# Shaping a nanobody against an Imm8 family immunity protein

The target is an Imm8 family immunity protein from Bacillales, possibly a single domain of it. Its binding site combines strand residues, nearby loops and one face of a helix.

Target sequence: MVELKALTIINEEWGEGEDDFIVFLQIDIGEITIDAPSDLFTINVVSPRRLSKILKESEIEIGHGYFIMNDFNFSIIERKILRIIEISQNKSYEKSICILSKYFRNTNE

Starting nanobody (VHH): QVQLVESVGGLVQPGDSLRLSCAASGPFRIILVTAWFRQVPGKEREFVSHIRLNGSTYYADSVEGRFTISRDSAKRTVYLQMNTLAPEDTAAYYCAASLTLYPPYYRPEWYDSWGQGTLVTVSS

In silico complex, binder last:
């Protein structure tokens, strides 16, 4: 069983309005009741307007490693992360990490 | 880095109230946790209270029911309302901020930025 150990804002960029943002988060996930090093994941929280700007440079994005939302709201982001962790549970720790990597970008890859 | 500036503290009598403020500035718009700590000379900093971005609050047992933490997001300012002050509340009060959300949220080493501190003296 795994749980959220920490959630850190690594970087944020904002445009002229509230609808132009990208926020880079680190997500620390580890075994429940074990004081061991966490596995580290990341996610970019991006507005549609900012995503359009990114696509002008990259032309195509795979889409993995993004949360896309119109208005930045950290409570919504936290709840989504907790829900993803809940649905990614497996009896095997390694399998839980493998499932989580399908949603979040794993920094150990 | 978040820059934090506490309001001026004060000298008060037992039973009085005092409100401290902590104004944040700097390149980050998002602060996940803002906290108050206090320190008596020669002792470690002691957790007082914190407020999370979602508005959730937590208080040390020694101040619960007497102190209230609140936030004005428009002013990027966090307040500590201290009621029913007693001589044991005399300390330097520090504002702290974190870009990391930990459970639990009251260890000083988990805060990225600190204010300069402000002295609150409750005469006996």

Numbering is sequential along each chain, without an antibody scheme. At the start, the binder's CDR1 sets Ile30 and Leu32 against a hydrophobic patch of target Ile9, Val23, Phe72 and Phe74. CDR2 also touches target Phe74, while CDR3 pairs its backbone with the strand carrying target Leu7 and Ile9.

Every structure and outcome here reflects a prediction model's reading of the interface rather than a laboratory measurement. Each mutant is compared with the template, the best design so far, and all substitutions are in the binder.

## The target strand and its flanks

The mutant p.Asn54Ser + p.Leu99Thr gives a large predicted loss. In the template, binder Asn54 grazes target Ser75, and Leu99 shares a backbone hydrogen bond with target Ile9. The mutant cannot be placed reliably, so its contacts offer no explanation.

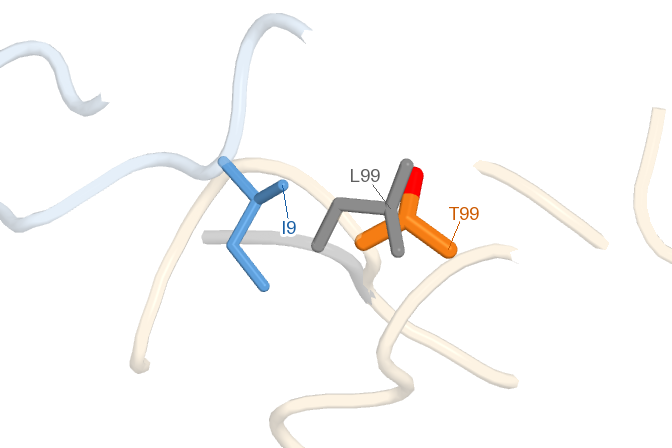
The substitution p.Leu99Thr is overlaid on the template pose near target Ile9, with the old side chain gray, the new one orange and the target blue. These views use one predicted model apiece and draw its polar contacts as dashes; the discussion ignores those that don't recur across predictions.

With p.Phe28Arg + p.Leu99Thr, the modelled interaction gets much weaker. The binder gives up the Phe28 ring that rests against target Ile9, Asn11 and Glu12, and no dependable complex emerges. Both mutants so far carry Thr99, but neither isolates it.

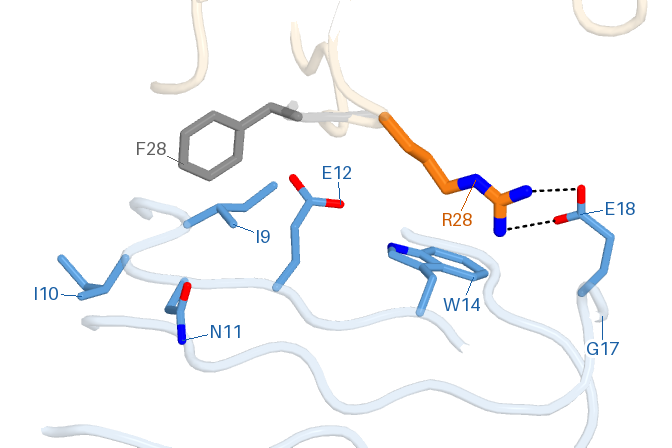
The substitution p.Phe28Arg is shown near target Ile9, Asn11 and Glu12.

The pair p.Phe28Ala + p.Thr100Val underperforms in silico. Binder Ala28 only brushes target Glu12, while Val100 still touches target Thr8 but lacks the hydroxyl that hydrogen-bonds to it. Either the reduced packing or the missing bond could be responsible.

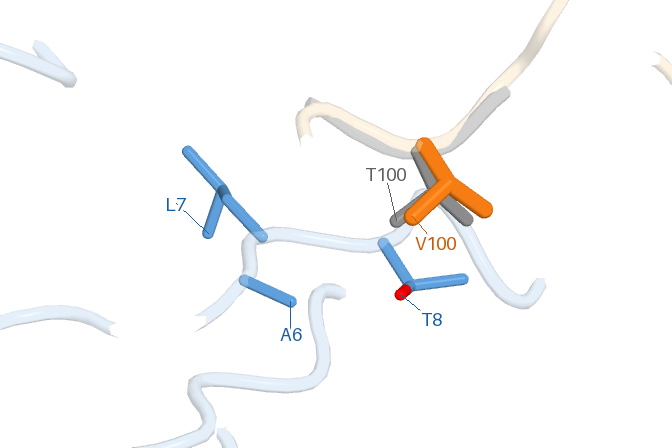
The substitution p.Thr100Val appears beside target Ala6, Leu7 and Thr8.

The mutant p.Phe28Arg + p.Val33Ile gives a predicted gain and becomes the template. Binder Arg28 stays against target Glu12 and adds hydrogen bonds to the backbone of target Ile9 and Ile10. Binder Tyr102 also gains packing and a hydrogen bond with target Glu78. These polar contacts plausibly help. Binder position 33 makes no steady contact before or after, although it could influence the loop's shape.

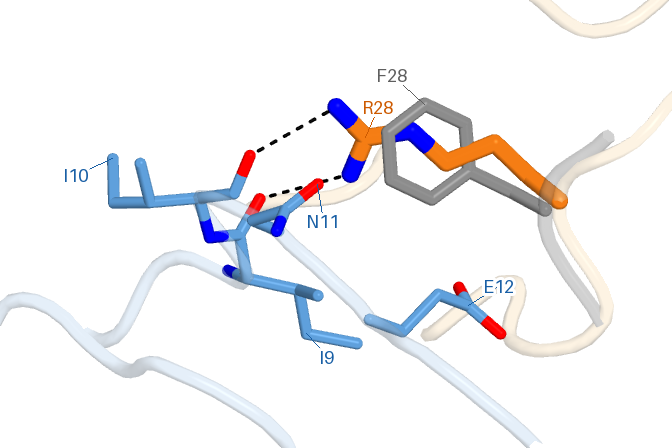
The substitution p.Phe28Arg is drawn with target Ile9 through Glu12.

By the score, p.Asn54Ser + p.Thr100Tyr is far inferior. The model finds no convincing placement. Tyrosine may be too bulky to reproduce the hydrogen bond from binder Thr100 to target Thr8, though the change beside target Ser75 may also matter.

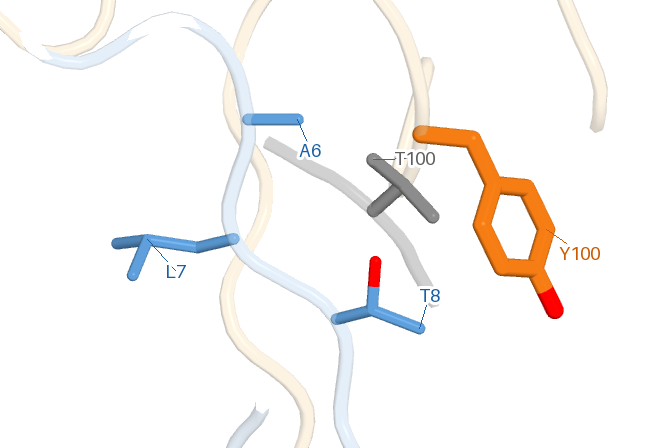
Target Ala6, Leu7 and Thr8 are shown with p.Thr100Tyr.

The mutant p.Leu32Arg + p.Thr100Arg is much less likely to bind, by the model, and its position is uncertain. Binder Leu32 normally lies against target Ile9 and Phe74, a nonpolar setting that probably suits a charge poorly. The threonine that bonds to target Thr8 disappears as well.

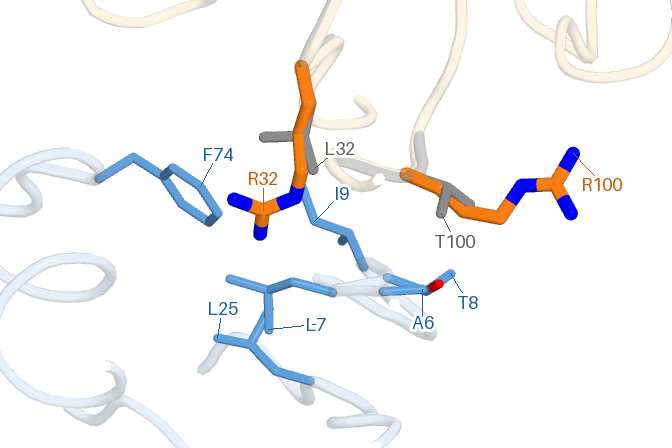
The pair p.Leu32Arg + p.Thr100Arg is overlaid on the template pose near target Thr8, Ile9 and Phe74.

## Between strand and helix

A predicted loss follows p.Leu99Asp + p.Leu101Phe. Both positions keep their backbone hydrogen bonds to the target strand, but Phe101 loses leucine's packing against target Phe74 and Glu78. Binder Arg28 also lets go of target Ile9, Ile10 and Glu12. Backbone pairing apparently cannot make up for lost side-chain contacts.

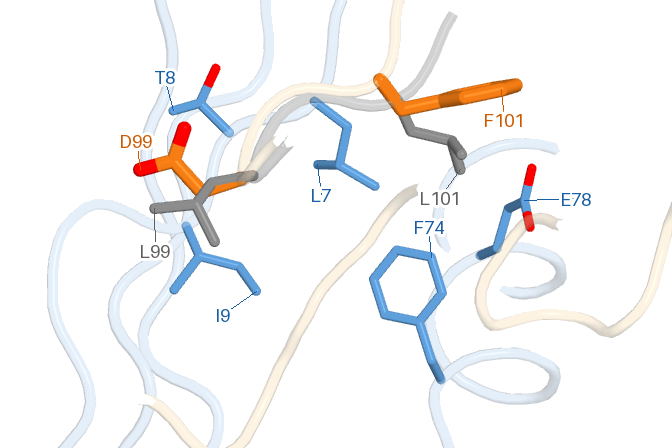
The pair p.Leu99Asp + p.Leu101Phe appears with target Leu7, Ile9, Phe74 and Glu78.

With p.Leu99Thr + p.Tyr102Arg, the modelled interaction gets stronger, and this mutant becomes the template. Binder Arg102 gives up tyrosine's contacts with target Leu4 and Glu78, stays against target Ala6 and forms a salt bridge with target Asp28. Thr99 preserves the backbone bond to target Ile9.

Elsewhere, binder Asn54 settles against target Ser75 and hydrogen-bonds to target Glu78, while binder Arg28 leaves its earlier partners for target Trp14. The new salt bridge is a plausible contributor, but neither substitution is tested alone. Arg28 and Thr99, which fared badly together in the starting design, now coexist, so their effect appears to depend on the surrounding sequence.

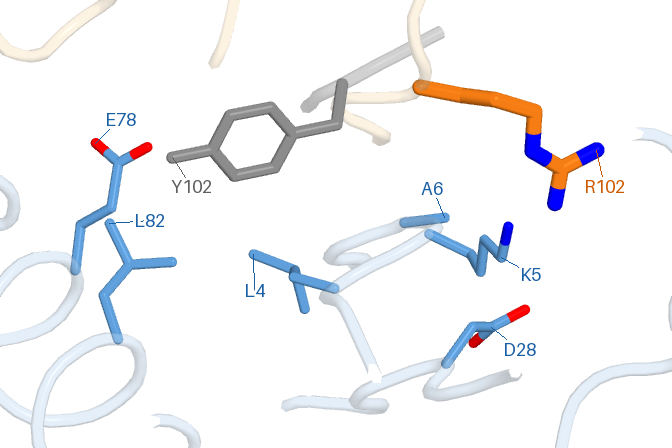
The substitution p.Tyr102Arg is shown with target Leu4, Ala6, Asp28 and Glu78.

The pair p.Asn54Glu + p.Thr100Asp underperforms badly in silico. Binder Glu54 loses the hydrogen bond to target Glu78 and scarcely reaches target Ser75, whereas Asp100 retains threonine's contacts with target Thr8. Added negative charge may be repelled by this acidic site.

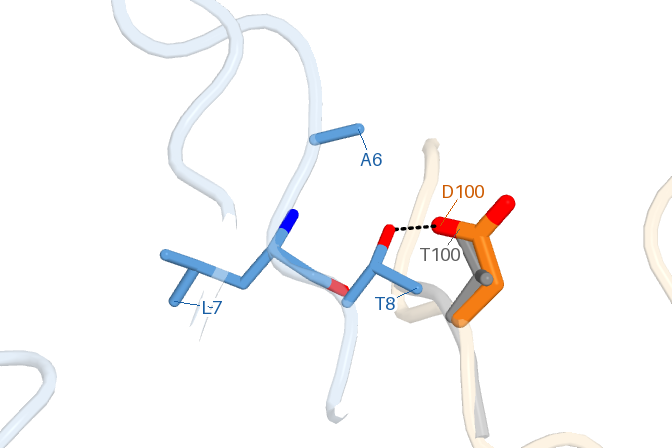
The substitution p.Thr100Asp is drawn beside target Ala6, Leu7 and Thr8.

## The hydrophobic patch and its rim

The mutant p.Leu32Phe + p.Pro103Thr brings a large predicted loss, with no trustworthy pose. Phenylalanine is hydrophobic but may not fit leucine's space beside target Ile9 and Phe74. Binder Pro103 only skims target Lys5, yet its rigidity may support CDR3.

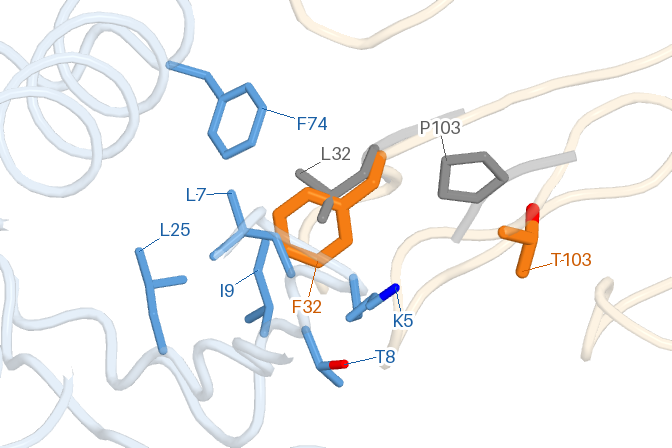
The pair p.Leu32Phe + p.Pro103Thr is overlaid on the template pose near target Lys5, Ile9 and Phe74.

By the score, p.Ile30Leu + p.Arg52Thr is about level with the template, which is retained. Binder Leu30 keeps isoleucine's contacts with target Ile9, Glu12, Val23 and Phe72, and it reaches target Trp14 as binder Arg28 loses that contact. Thr52 forfeits the salt bridge to target Glu78. The two changes may each be minor, or they may cancel.

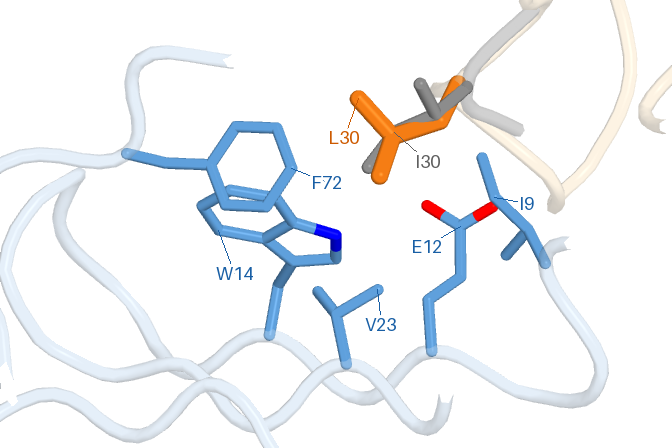
The substitution p.Ile30Leu appears among target Ile9, Glu12, Trp14, Val23 and Phe72.

With p.Ile30Arg + p.Thr100Tyr, the nanobody is far less likely to bind, by the model. No reliable complex is available to inspect. A charge in place of binder Ile30 probably suits the hydrophobic patch poorly, and the threonine facing target Thr8 is again removed.

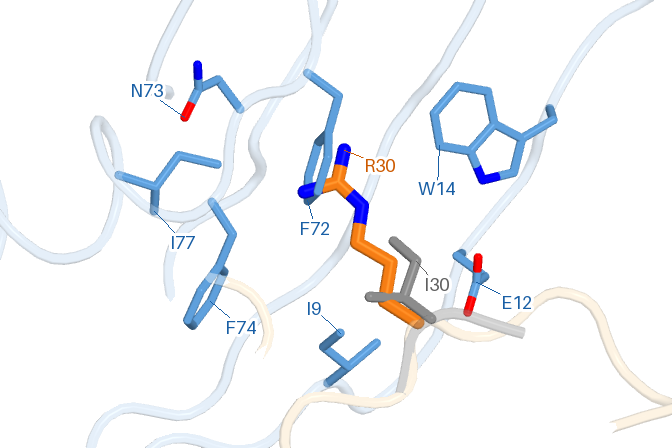
The substitution p.Ile30Arg is overlaid on the template pose near target Ile9, Glu12 and Phe72.

The modelled interaction gets much weaker with p.Leu32Tyr + p.Thr100Ser, and the pose is unresolved. Tyrosine may crowd target Ile9 and Phe74. Serine keeps a hydroxyl but lacks the methyl group that may help threonine nestle against target Thr8.

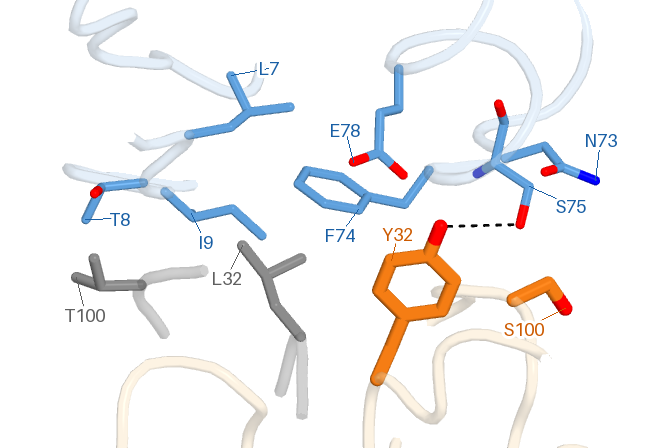
The pair p.Leu32Tyr + p.Thr100Ser is shown with target Thr8, Ile9 and Phe74.

The mutant p.Leu32Glu + p.Arg52Trp is far inferior by the score and cannot be positioned with confidence. It puts a carboxylate where leucine meets target Ile9 and Phe74, and removes the arginine paired with target Glu78. An earlier mutant tolerates losing that salt bridge, so suspicion falls on binder Glu32 or the bulk of Trp52.

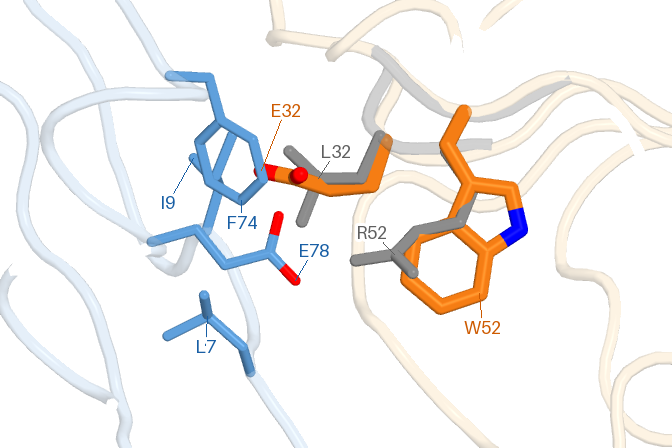
The pair p.Leu32Glu + p.Arg52Trp is overlaid on the template pose near target Ile9, Phe74 and Glu78.

For p.Arg28Ser + p.Arg29Leu, the predicted loss is large and no clear pose results. In the template, binder Arg28 leans on target Trp14 and forms a salt bridge with target Glu18, while Arg29 just grazes target Glu12. Removing both positive charges may reduce attraction to this acidic rim.

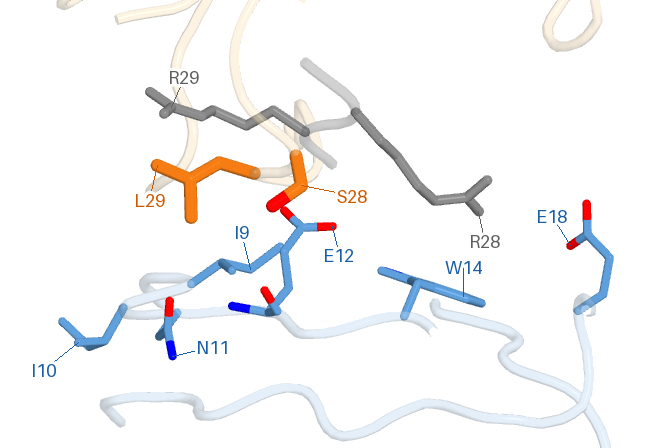
The pair p.Arg28Ser + p.Arg29Leu is overlaid on the template pose near target Glu12, Trp14 and Glu18.

In silico, p.Arg29Ile + p.Ile30Tyr underperforms by a wide margin. Binder Ile29 makes fuller contact with target Glu12. Tyr30 keeps the backbone hydrogen bond and reaches target Trp14, but loses packing against target Glu12 and Val23. Binder Asn54 also loses its bond to target Glu78. The ring may fit the patch less well than a branched aliphatic chain.

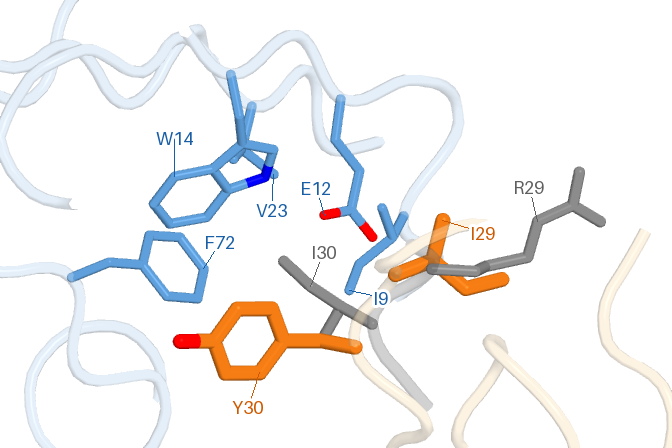
The pair p.Arg29Ile + p.Ile30Tyr appears with target Glu12, Trp14, Val23 and Phe72.

The mutant p.Leu32Asn + p.Asn54Arg is much less likely to bind, by the model, and has no settled placement. Polar Asn32 is probably a poor partner for target Ile9 and Phe74. Arg54 may be too long to reproduce asparagine's contacts with target Ser75 and Glu78.

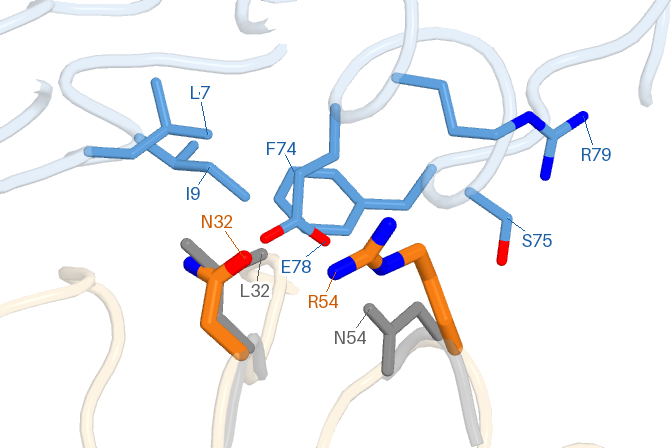
The pair p.Leu32Asn + p.Asn54Arg is overlaid on the template pose near target Ile9, Phe74, Ser75 and Glu78.

## The whole interface

The best design carries p.Phe28Arg + p.Val33Ile + p.Leu99Thr + p.Tyr102Arg. It is far superior to the start by the score, and its interface is predicted with moderate confidence.

Final sequence: QVQLVESVGGLVQPGDSLRLSCAASGPRRIILITAWFRQVPGKEREFVSHIRLNGSTYYADSVEGRFTISRDSAKRTVYLQMNTLAPEDTAAYYCAASTTLRPPYYRPEWYDSWGQGTLVTVSS

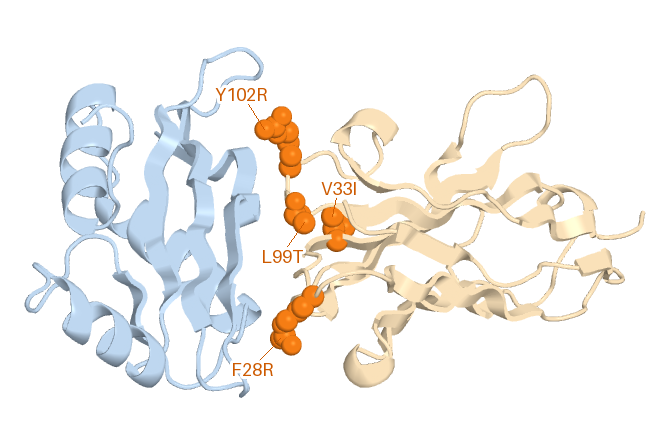
The final complex shows the target in pale blue and the binder in pale orange, with substituted side chains as orange spheres.

The predictions favor aliphatic binder side chains on the target's hydrophobic patch: isoleucine or perhaps leucine at 30, and leucine at 32 and 101. Binder Leu53 also covers the patch but is never varied. Along the target strand, they favor backbone pairing through binder positions 99 and 101, with threonine at 100 to meet target Thr8. Around the acidic rim, the preferred design sets binder Arg28 against target Glu18, Arg102 against target Asp28, and Asn54 and the possibly dispensable Arg52 against target Glu78.

The predictions disfavor aromatic or charged residues at binder positions 30 and 32, polar residues at 32, replacing Asn54 or Thr100, and stripping both arginines from CDR1. Because every mutant carries two substitutions, each of these single-position preferences remains an inference.